# Reading the interface of a minibinder and a fungal protein

A methionine on one strand of the target lies where two binder helices meet, amid a broad nonpolar surface with charged edges. The target is a phospholipase/carboxylesterase/thioesterase domain-containing protein from leotiomyceta, possibly a single domain of it. Every structure and binding effect described here is predicted by computation rather than measured.

Target sequence: MPTKTPTTSDFPNLTVTITHPSPSPTSTAPSPNILLLLHGLGDTAASFTKFAQALRLPETTIITIQGIAPLPFDLGGFHWGDDVSFDSATGALEMDAGFTKATQVLSGMVRRTLITECGYRLREIMVFGFGQGGMAGLALARELGIESKSATGAEAWDGEVGPISGVVSIGAAYSVDGSRVGKNRSPVLLVAGRDSVAVSDDAVRRTKLVFEFVEE

Starting minibinder, 64 residues: MSKEFKEKLLKANEKFLEYIDETLGSSDENASTARGMKIIAKRIVEVLLDPDFEDEGIKKELES

Co-folded model of the target and the binder:
Amino acid sequence: MPTKTPTTSDFPNLTVTITHPSPSPTSTAPSPNILLLLHGLGDTAASFTKFAQALRLPETTIITIQGIAPLPFDLGGFHWGDDVSFDSATGALEMDAGFTKATQVLSGMVRRTLITECGYRLREIMVFGFGQGGMAGLALARELGIESKSATGAEAWDGEVGPISGVVSIGAAYSVDGSRVGKNRSPVLLVAGRDSVAVSDDAVRRTKLVFEFVEE
Amino acid sequence: MSKEFKEKLLKANEKFLEYIDETLGSSDENASTARGMKIIAKRIVEVLLDPDFEDEGIKKELES
Repeated sequence: MPTKTPTTSDFPNLTVTITHPSPSPTSTAPSPNILLLLHGLGDTAASFTKFAQALRLPETTIITIQGIAPLPFDLGGFHWGDDVSFDSATGALEMDAGFTKATQVLSGMVRRTLITECGYRLREIMVFGFGQGGMAGLALARELGIESKSATGAEAWDGEVGPISGVVSIGAAYSVDGSRVGKNRSPVLLVAGRDSVAVSDDAVRRTKLVFEFVEE
Repeated sequence: MSKEFKEKLLKANEKFLEYIDETLGSSDENASTARGMKIIAKRIVEVLLDPDFEDEGIKKELES
């Protein structure tokens, strides 16, 4: 049972926006549920908060998280990848499949802040991600199900390990380098347009290799 | 957004709701948590399908 409502000061290494439940509770008790929102390549937490506000969720604290690094070349906005490259074939920034840094930062905020400091359980947390944020969200869900020997080098995690309540990913599927540890039991909803390159039949199949409950 | 897409998304979300129930049912009583998480999932899809929804990136993806 959560014991503290998360605030922005609880996340000193991240830029976040907190969207409180709608309608506003009259109690000071923490909301029972958490939704994490991960924006797409080149966006910001502030801008993506509009989606959080549109949800108007009861009994849920929404945490909109800004990507871990700014885009290069003064392009504006933030990203989740270990690297950013340019795809000359499409004329777009290429989303690197590596999300090691984002996974470490995000799993740290879930485990240290949401679970340890605020008293949440993994099953009280859902993740929504768009594009690259969806890739990062799926990587996060996978990491939270792995017994950690060390997430940040010297520290081991001996608290809760297991599935979260779900991941909704828009326009992205699981993209990390295919190393498998076993199937994660977090439910996954993949949403994509008809002609999505990122959520192809192959991408869905690869996601099903690492998540047990996947719907498209 | 096409009628076919809307119907497919709503059907996929219903399966997602079933997975939420199924995975939470493997622990002690989690009925309240499952209810809360299903409200979140339903609301996300409602907003995604709302014609007044104004996120250009998400809209472009869903209409691709």

The binder's first helix lays Phe16 against target Met126, Val168 and Pro187. Its second runs from target Glu124 to Phe51, and its third reaches target Phe130. Each step alters the baseline, meaning the best design so far, and substitutions carry forward only when they improve on it.

## The central patch and its surroundings

Step 1. What does D55F do in the loop before the binder's third helix?

Result: The ranking is about the same, and the baseline stays. Binder Asp55 sits near the like charge of target Asp43, whereas phenylalanine rests against target Phe48. The exchange looks chemically attractive but brings no clear gain.

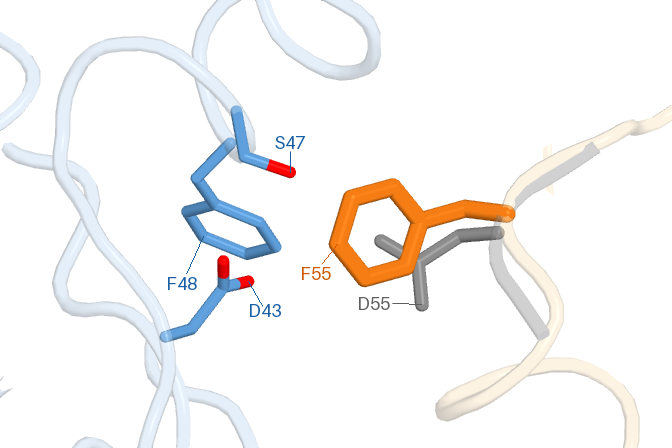
D55F near target Asp43 and Phe48, with the old side chain gray, the new one orange and target residues blue. Only one of the repeated predictions is pictured each time, with dashes for its possible hydrogen bonds; the discussion ignores those that don't recur across predictions.

Step 2. How do F16R, I20V, M37Q and E61Q fare together?

Result: The design ranks far worse. Binder Arg16 loses the ring's contacts with target Met126, Gly166 and Val168, while Val20 remains peripheral. Binder Gln37 gains hydrogen bonds, but Gln61 gives up the one to target Ser196. A charge in a nonpolar patch is a likely cause, though it is not tested alone.

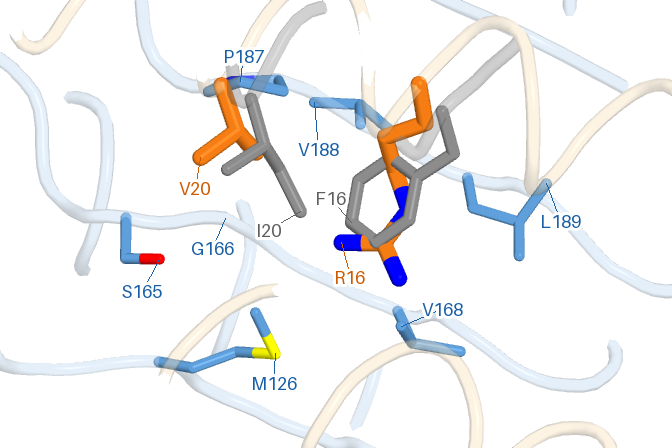
F16R and I20V beside target Met126, Val168 and Pro187.

Step 3. Does reversing a charge in the second helix, with R35E, matter?

Result: It is predicted to be harmless, and is not kept. Neither side chain holds a lasting contact with the target, which probably explains the indifference.

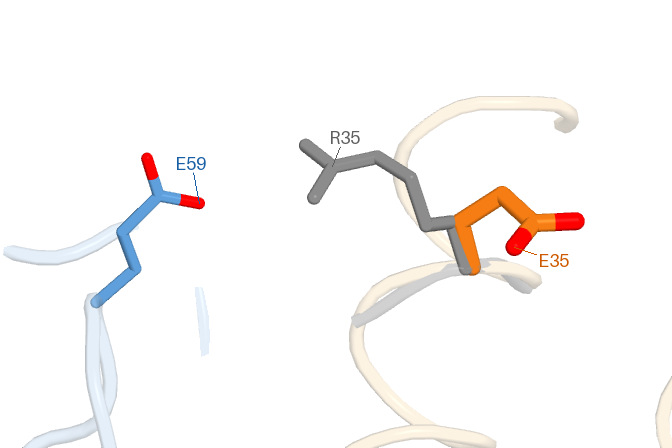
R35E, shown with target Glu59.

Step 4. What follows from F16D, F53V, G57Q and L62V?

Result: This set ranks far worse. The binder cannot be placed reliably, so its new contacts are unknown. Aspartate is a poor chemical match for the nonpolar site of binder Phe16, and Phe53 had rested on target Phe51, but the blame cannot be divided.

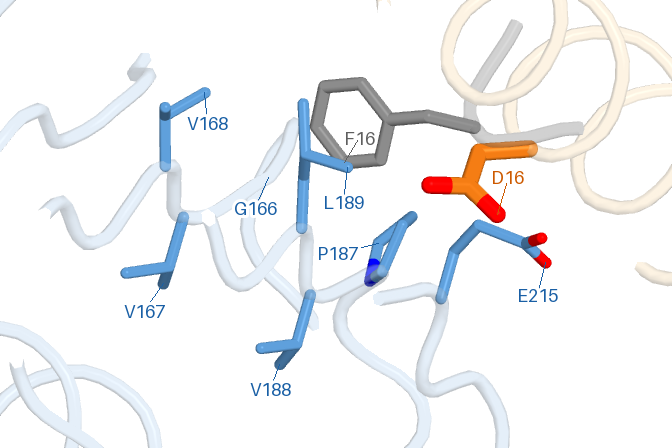
F16D with target Val168, Pro187 and Leu189.

## The first helix and the target's C-terminal region

Step 5. What is the effect of a larger side chain through I20Y?

Result: The substitution is predicted to be harmful. Binder Ile20 only grazes the target, while tyrosine presses against target Met126 and Ser165. Meanwhile binder Tyr19 loses target Val214, and binder Thr23 loses its backbone hydrogen bond to target Arg123. The ring may gain its contacts by nudging the helix out of place.

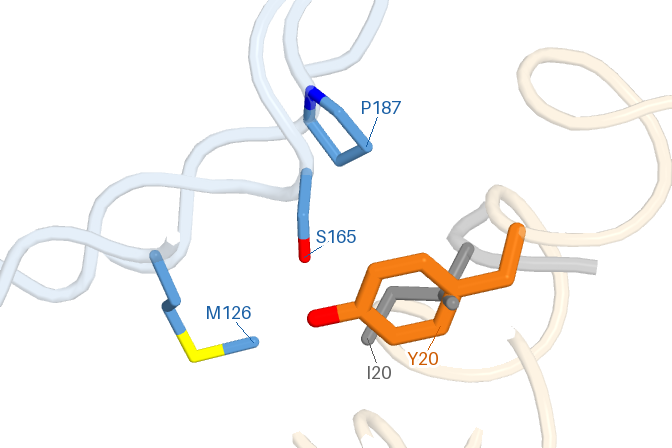
I20Y beside target Met126, Ser165 and Pro187.

Step 6. Where does a design with Y19L, T23D, L24E and I39V rank?

Result: It ranks worse than the baseline. Binder Leu19 still meets target Pro187 and Phe213, but has no hydroxyl to bond with target Glu215. Binder Asp23 and Glu24 largely let go of target Arg123, while binder Val39 stays on target Pro58. Thinner contact along the first helix plausibly outweighs the gains by binder Asn30 and Thr33.

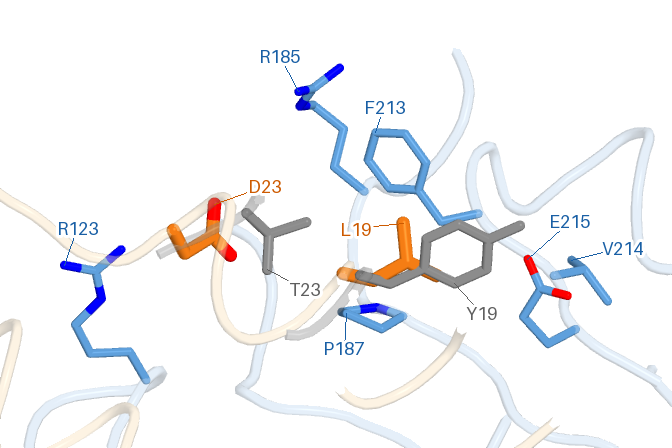
Y19L and T23D with target Arg123, Phe213 and Glu215.

Step 7. K8R trades one positive side chain for another in the first helix. What happens?

Result: The design ranks far better and becomes the baseline. Binder Lys8 hardly reaches target Glu216, whereas arginine forms a salt bridge with it. Arginine's longer reach and broad, hydrogen-bonding tip probably suit this terminal glutamate.

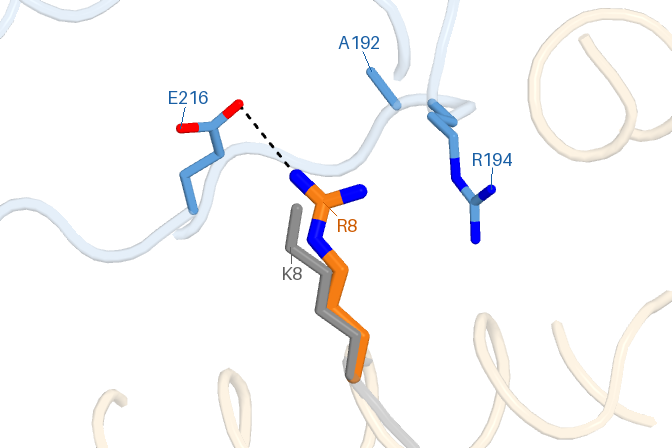
K8R near target Arg194 and Glu216.

Step 8. With Arg8 in place, how does F16W compare?

Result: It is predicted to be very harmful. Tryptophan keeps the phenylalanine's partners and adds a hydrogen bond to the backbone of target Pro187, although binder Ile44 loses target Val168. The larger ring may crowd the neighbouring helix, but the contacts alone do not explain so large a drop.

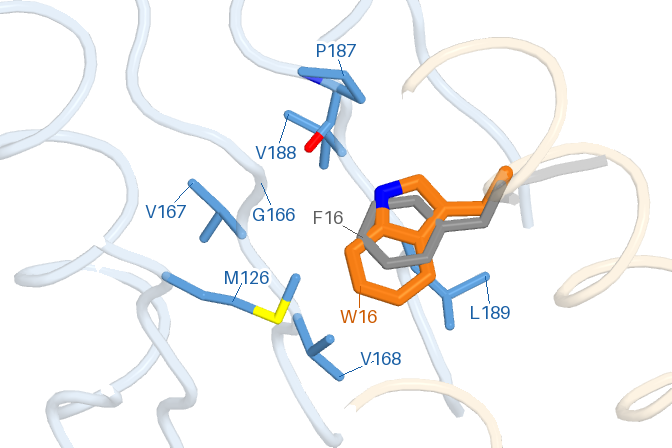
F16W among target Met126, Val168, Pro187 and Leu189.

Step 9. What comes of combining F16Y, I20V, E22K and T23D?

Result: The combination ranks far worse. Binder Tyr16 loses target Gly166 and Val168, and binder Lys22 leaves target Phe213. Binder Val20 settles on target Pro187, and binder Asp23 trades its packing for salt bridges to target Arg123 and Arg185. A hydroxyl may fit poorly at position 16, although the other substitutions could share responsibility.

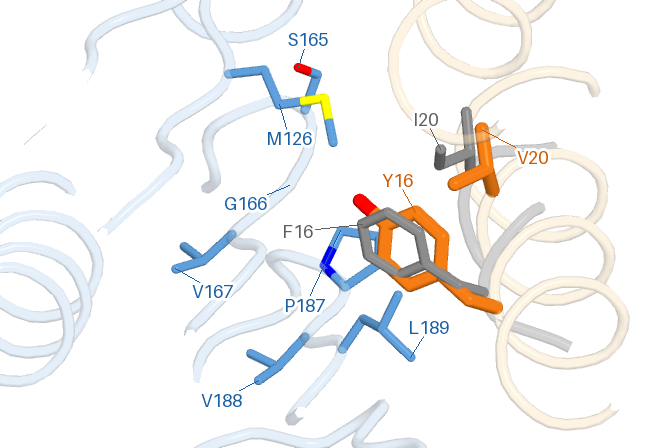
F16Y and I20V with target Met126, Gly166 and Pro187.

Step 10. How does the design respond to F5D, K15R, Y19R and S32R?

Result: It ranks better, and all four join Arg8 in the baseline. Binder Phe5 made only glancing contact, but Asp5 forms a salt bridge with target Arg194. Binder Arg15 and Arg19 each form one with target Glu215, which their predecessors already touched, and Arg15 also bonds to the backbone of target Glu216.

Like tyrosine, binder Arg19 lies against target Pro187 and Phe213 while offering a polar tip, something leucine lacked in step 6. Binder Arg32 has no lasting partner. Charge matching probably explains the gain, but no single substitution can take the credit.

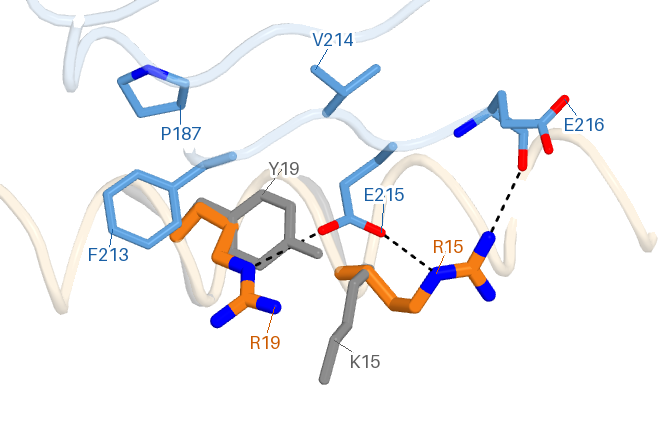
Y19R and K15R beside target Phe213, Glu215 and Glu216.

## Along the second and third helices

Step 11. What do R15P, M37G, L48F and L62P do as a group?

Result: They are predicted to be strongly harmful. Binder Pro15 loses the salt bridge to target Glu215, and binder Gly37 gives up the methionine's packing around target Met126. Binder Phe48 shifts from target Phe51 to Ile170 and Val191, while binder Pro62 meets target Leu41. Proline and glycine tend to destabilize helices, so the fold may suffer too.

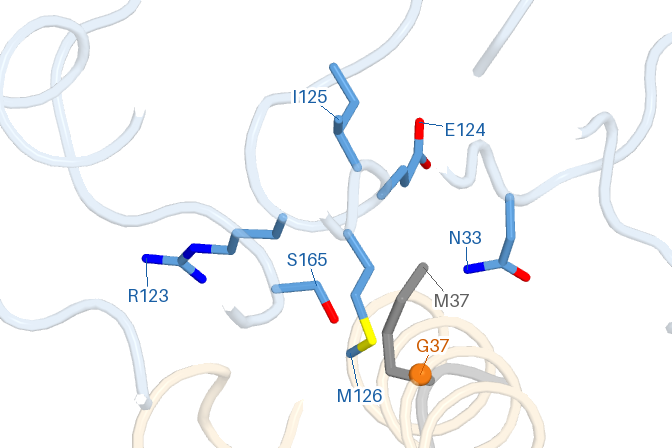
M37G near target Asn33, Glu124, Met126 and Ser165.

Step 12. Does the extra carbon of V47L change anything?

Result: The ranking holds about level, so binder Val47 stays. Leucine covers the same target residues, Phe51, Ala54 and Leu55, suggesting that this helical surface accepts either size.

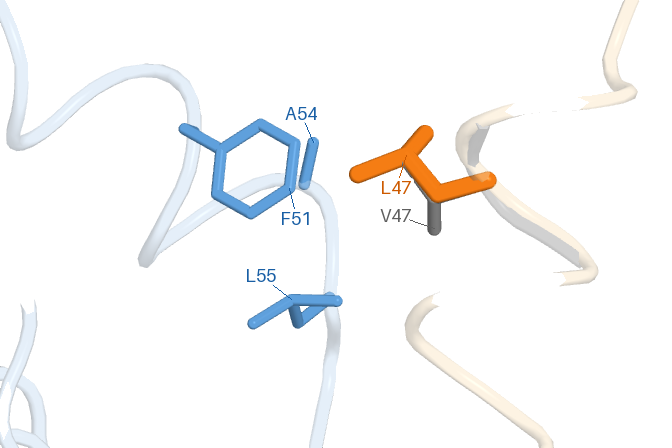
V47L against target Phe51, Ala54 and Leu55.

Step 13. What is the outcome of E29Y, N30Y, L48M and G57L?

Result: The design ranks far worse. Binder Tyr29 gains target Arg121 and Glu124, while binder Tyr30 replaces a hydrogen bond to target Arg123 with packing. Binder Met48 extends to target Ile170 and Val191, and binder Leu57 to target Phe130. However, binder Ile58 leaves target Phe48, and binder Glu61 loses its side-chain bond to the backbone of target Gly193. Added bulk may be displacing the third helix.

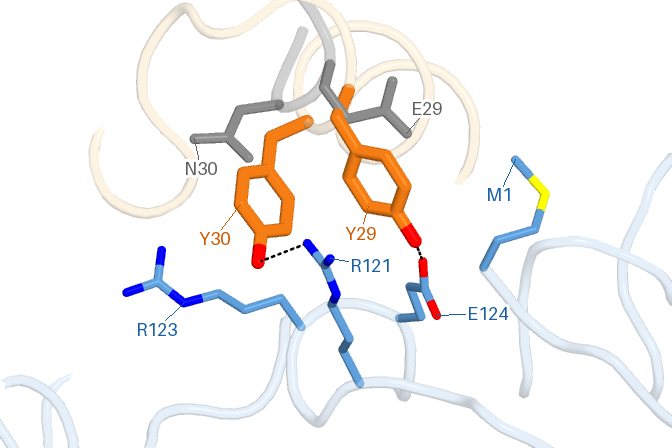
E29Y and N30Y with target Arg121, Arg123 and Glu124.

Step 14. How does D55F behave on the present baseline?

Result: Once again it is predicted to be harmless, and it is not adopted. Phenylalanine leans on target Phe48, which binder Asp55 only brushes. As in step 1, covering that ring from this loop seems to add little.

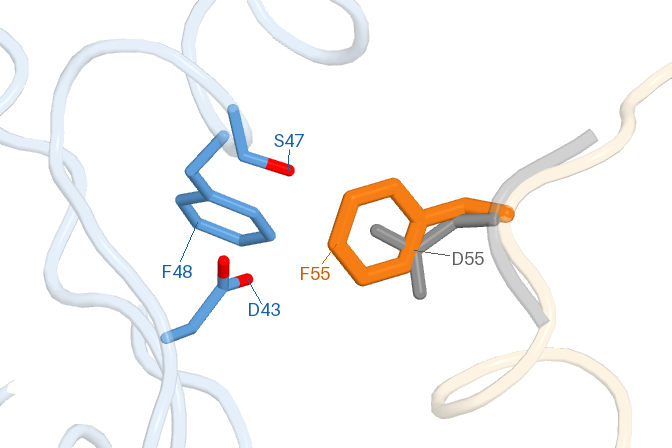
D55F beside target Asp43, Ser47 and Phe48.

Step 15. Where do N30Y, I39W, I44L and G57I leave the design?

Result: Together they rank worse. Binder Tyr30 bonds to target Arg121 in place of Arg123, binder Trp39 stays on target Pro58, and binder Leu44 adds target Phe51. Binder Ile57 meets target Phe130, and binder Ile58 and Glu61 suffer the same losses as in step 13. That repetition casts suspicion on bulk at position 57, but both sets also contain N30Y.

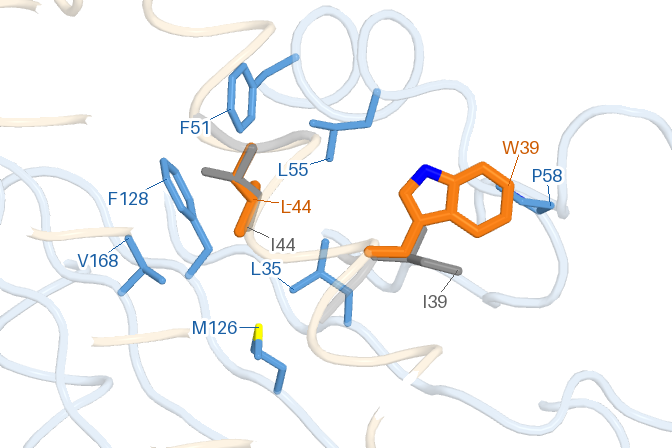
I44L and I39W with target Phe51, Leu55, Pro58 and Phe128.

Step 16. What does moving a side-chain branch, through I39L, do?

Result: The ranking is essentially unchanged, and binder Ile39 remains. Either isomer rests on target Pro58. A salt bridge appears between binder Glu29 and target Arg121 without evident benefit.

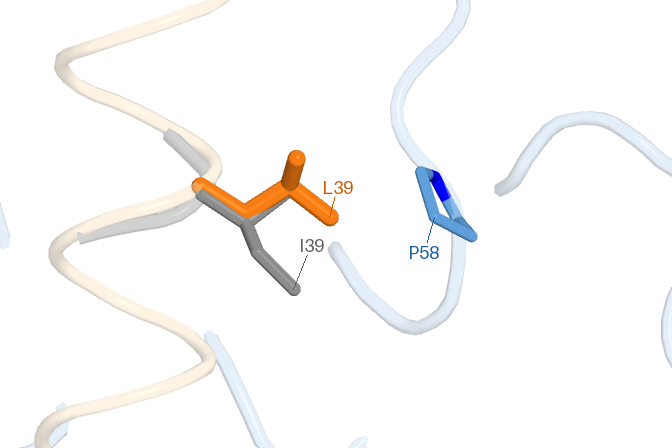
I39L next to target Pro58.

## The whole interface

The best design is the baseline from step 10, carrying F5D, K8R, K15R, Y19R and S32R. It ranks far better than the start, and its interface is predicted with confidence.

Final sequence: MSKEDKERLLKANERFLERIDETLGSSDENARTARGMKIIAKRIVEVLLDPDFEDEGIKKELES

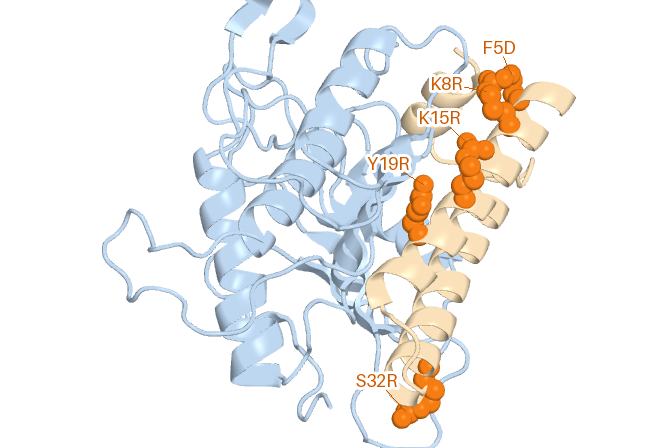
The final complex, with the target pale blue, the binder pale orange and side chains that differ from the start as orange spheres.

The predictions favor a nonpolar centre bordered by matched charges. Binder Phe16 occupies the patch around target Met126, Val168 and Pro187. Every design replacing it ranks far worse, though only tryptophan is tested alone. Binder Met37, Ile40, Ile44, Val47 and Ile58 extend the nonpolar face, while Arg43 and Glu61 hydrogen-bond to the target backbone. Leucine is tolerated at binder positions 39 and 47.

At the edge, the predictions favor arginine at binder position 8. This is the only gain traced to one substitution, although its salt bridge to target Glu216 is not among the final design's contacts. As part of a group, they also favor binder Arg15 and Arg19 facing target Glu215, and binder Asp5 facing target Arg194.

They disfavor tyrosine at binder position 20 and, less certainly, bulk at 57, tyrosine at 30, and new prolines or glycines within the helices. Extra contact alone is a poor guide against this target, because larger side chains often gain neighbours while established contacts slip away.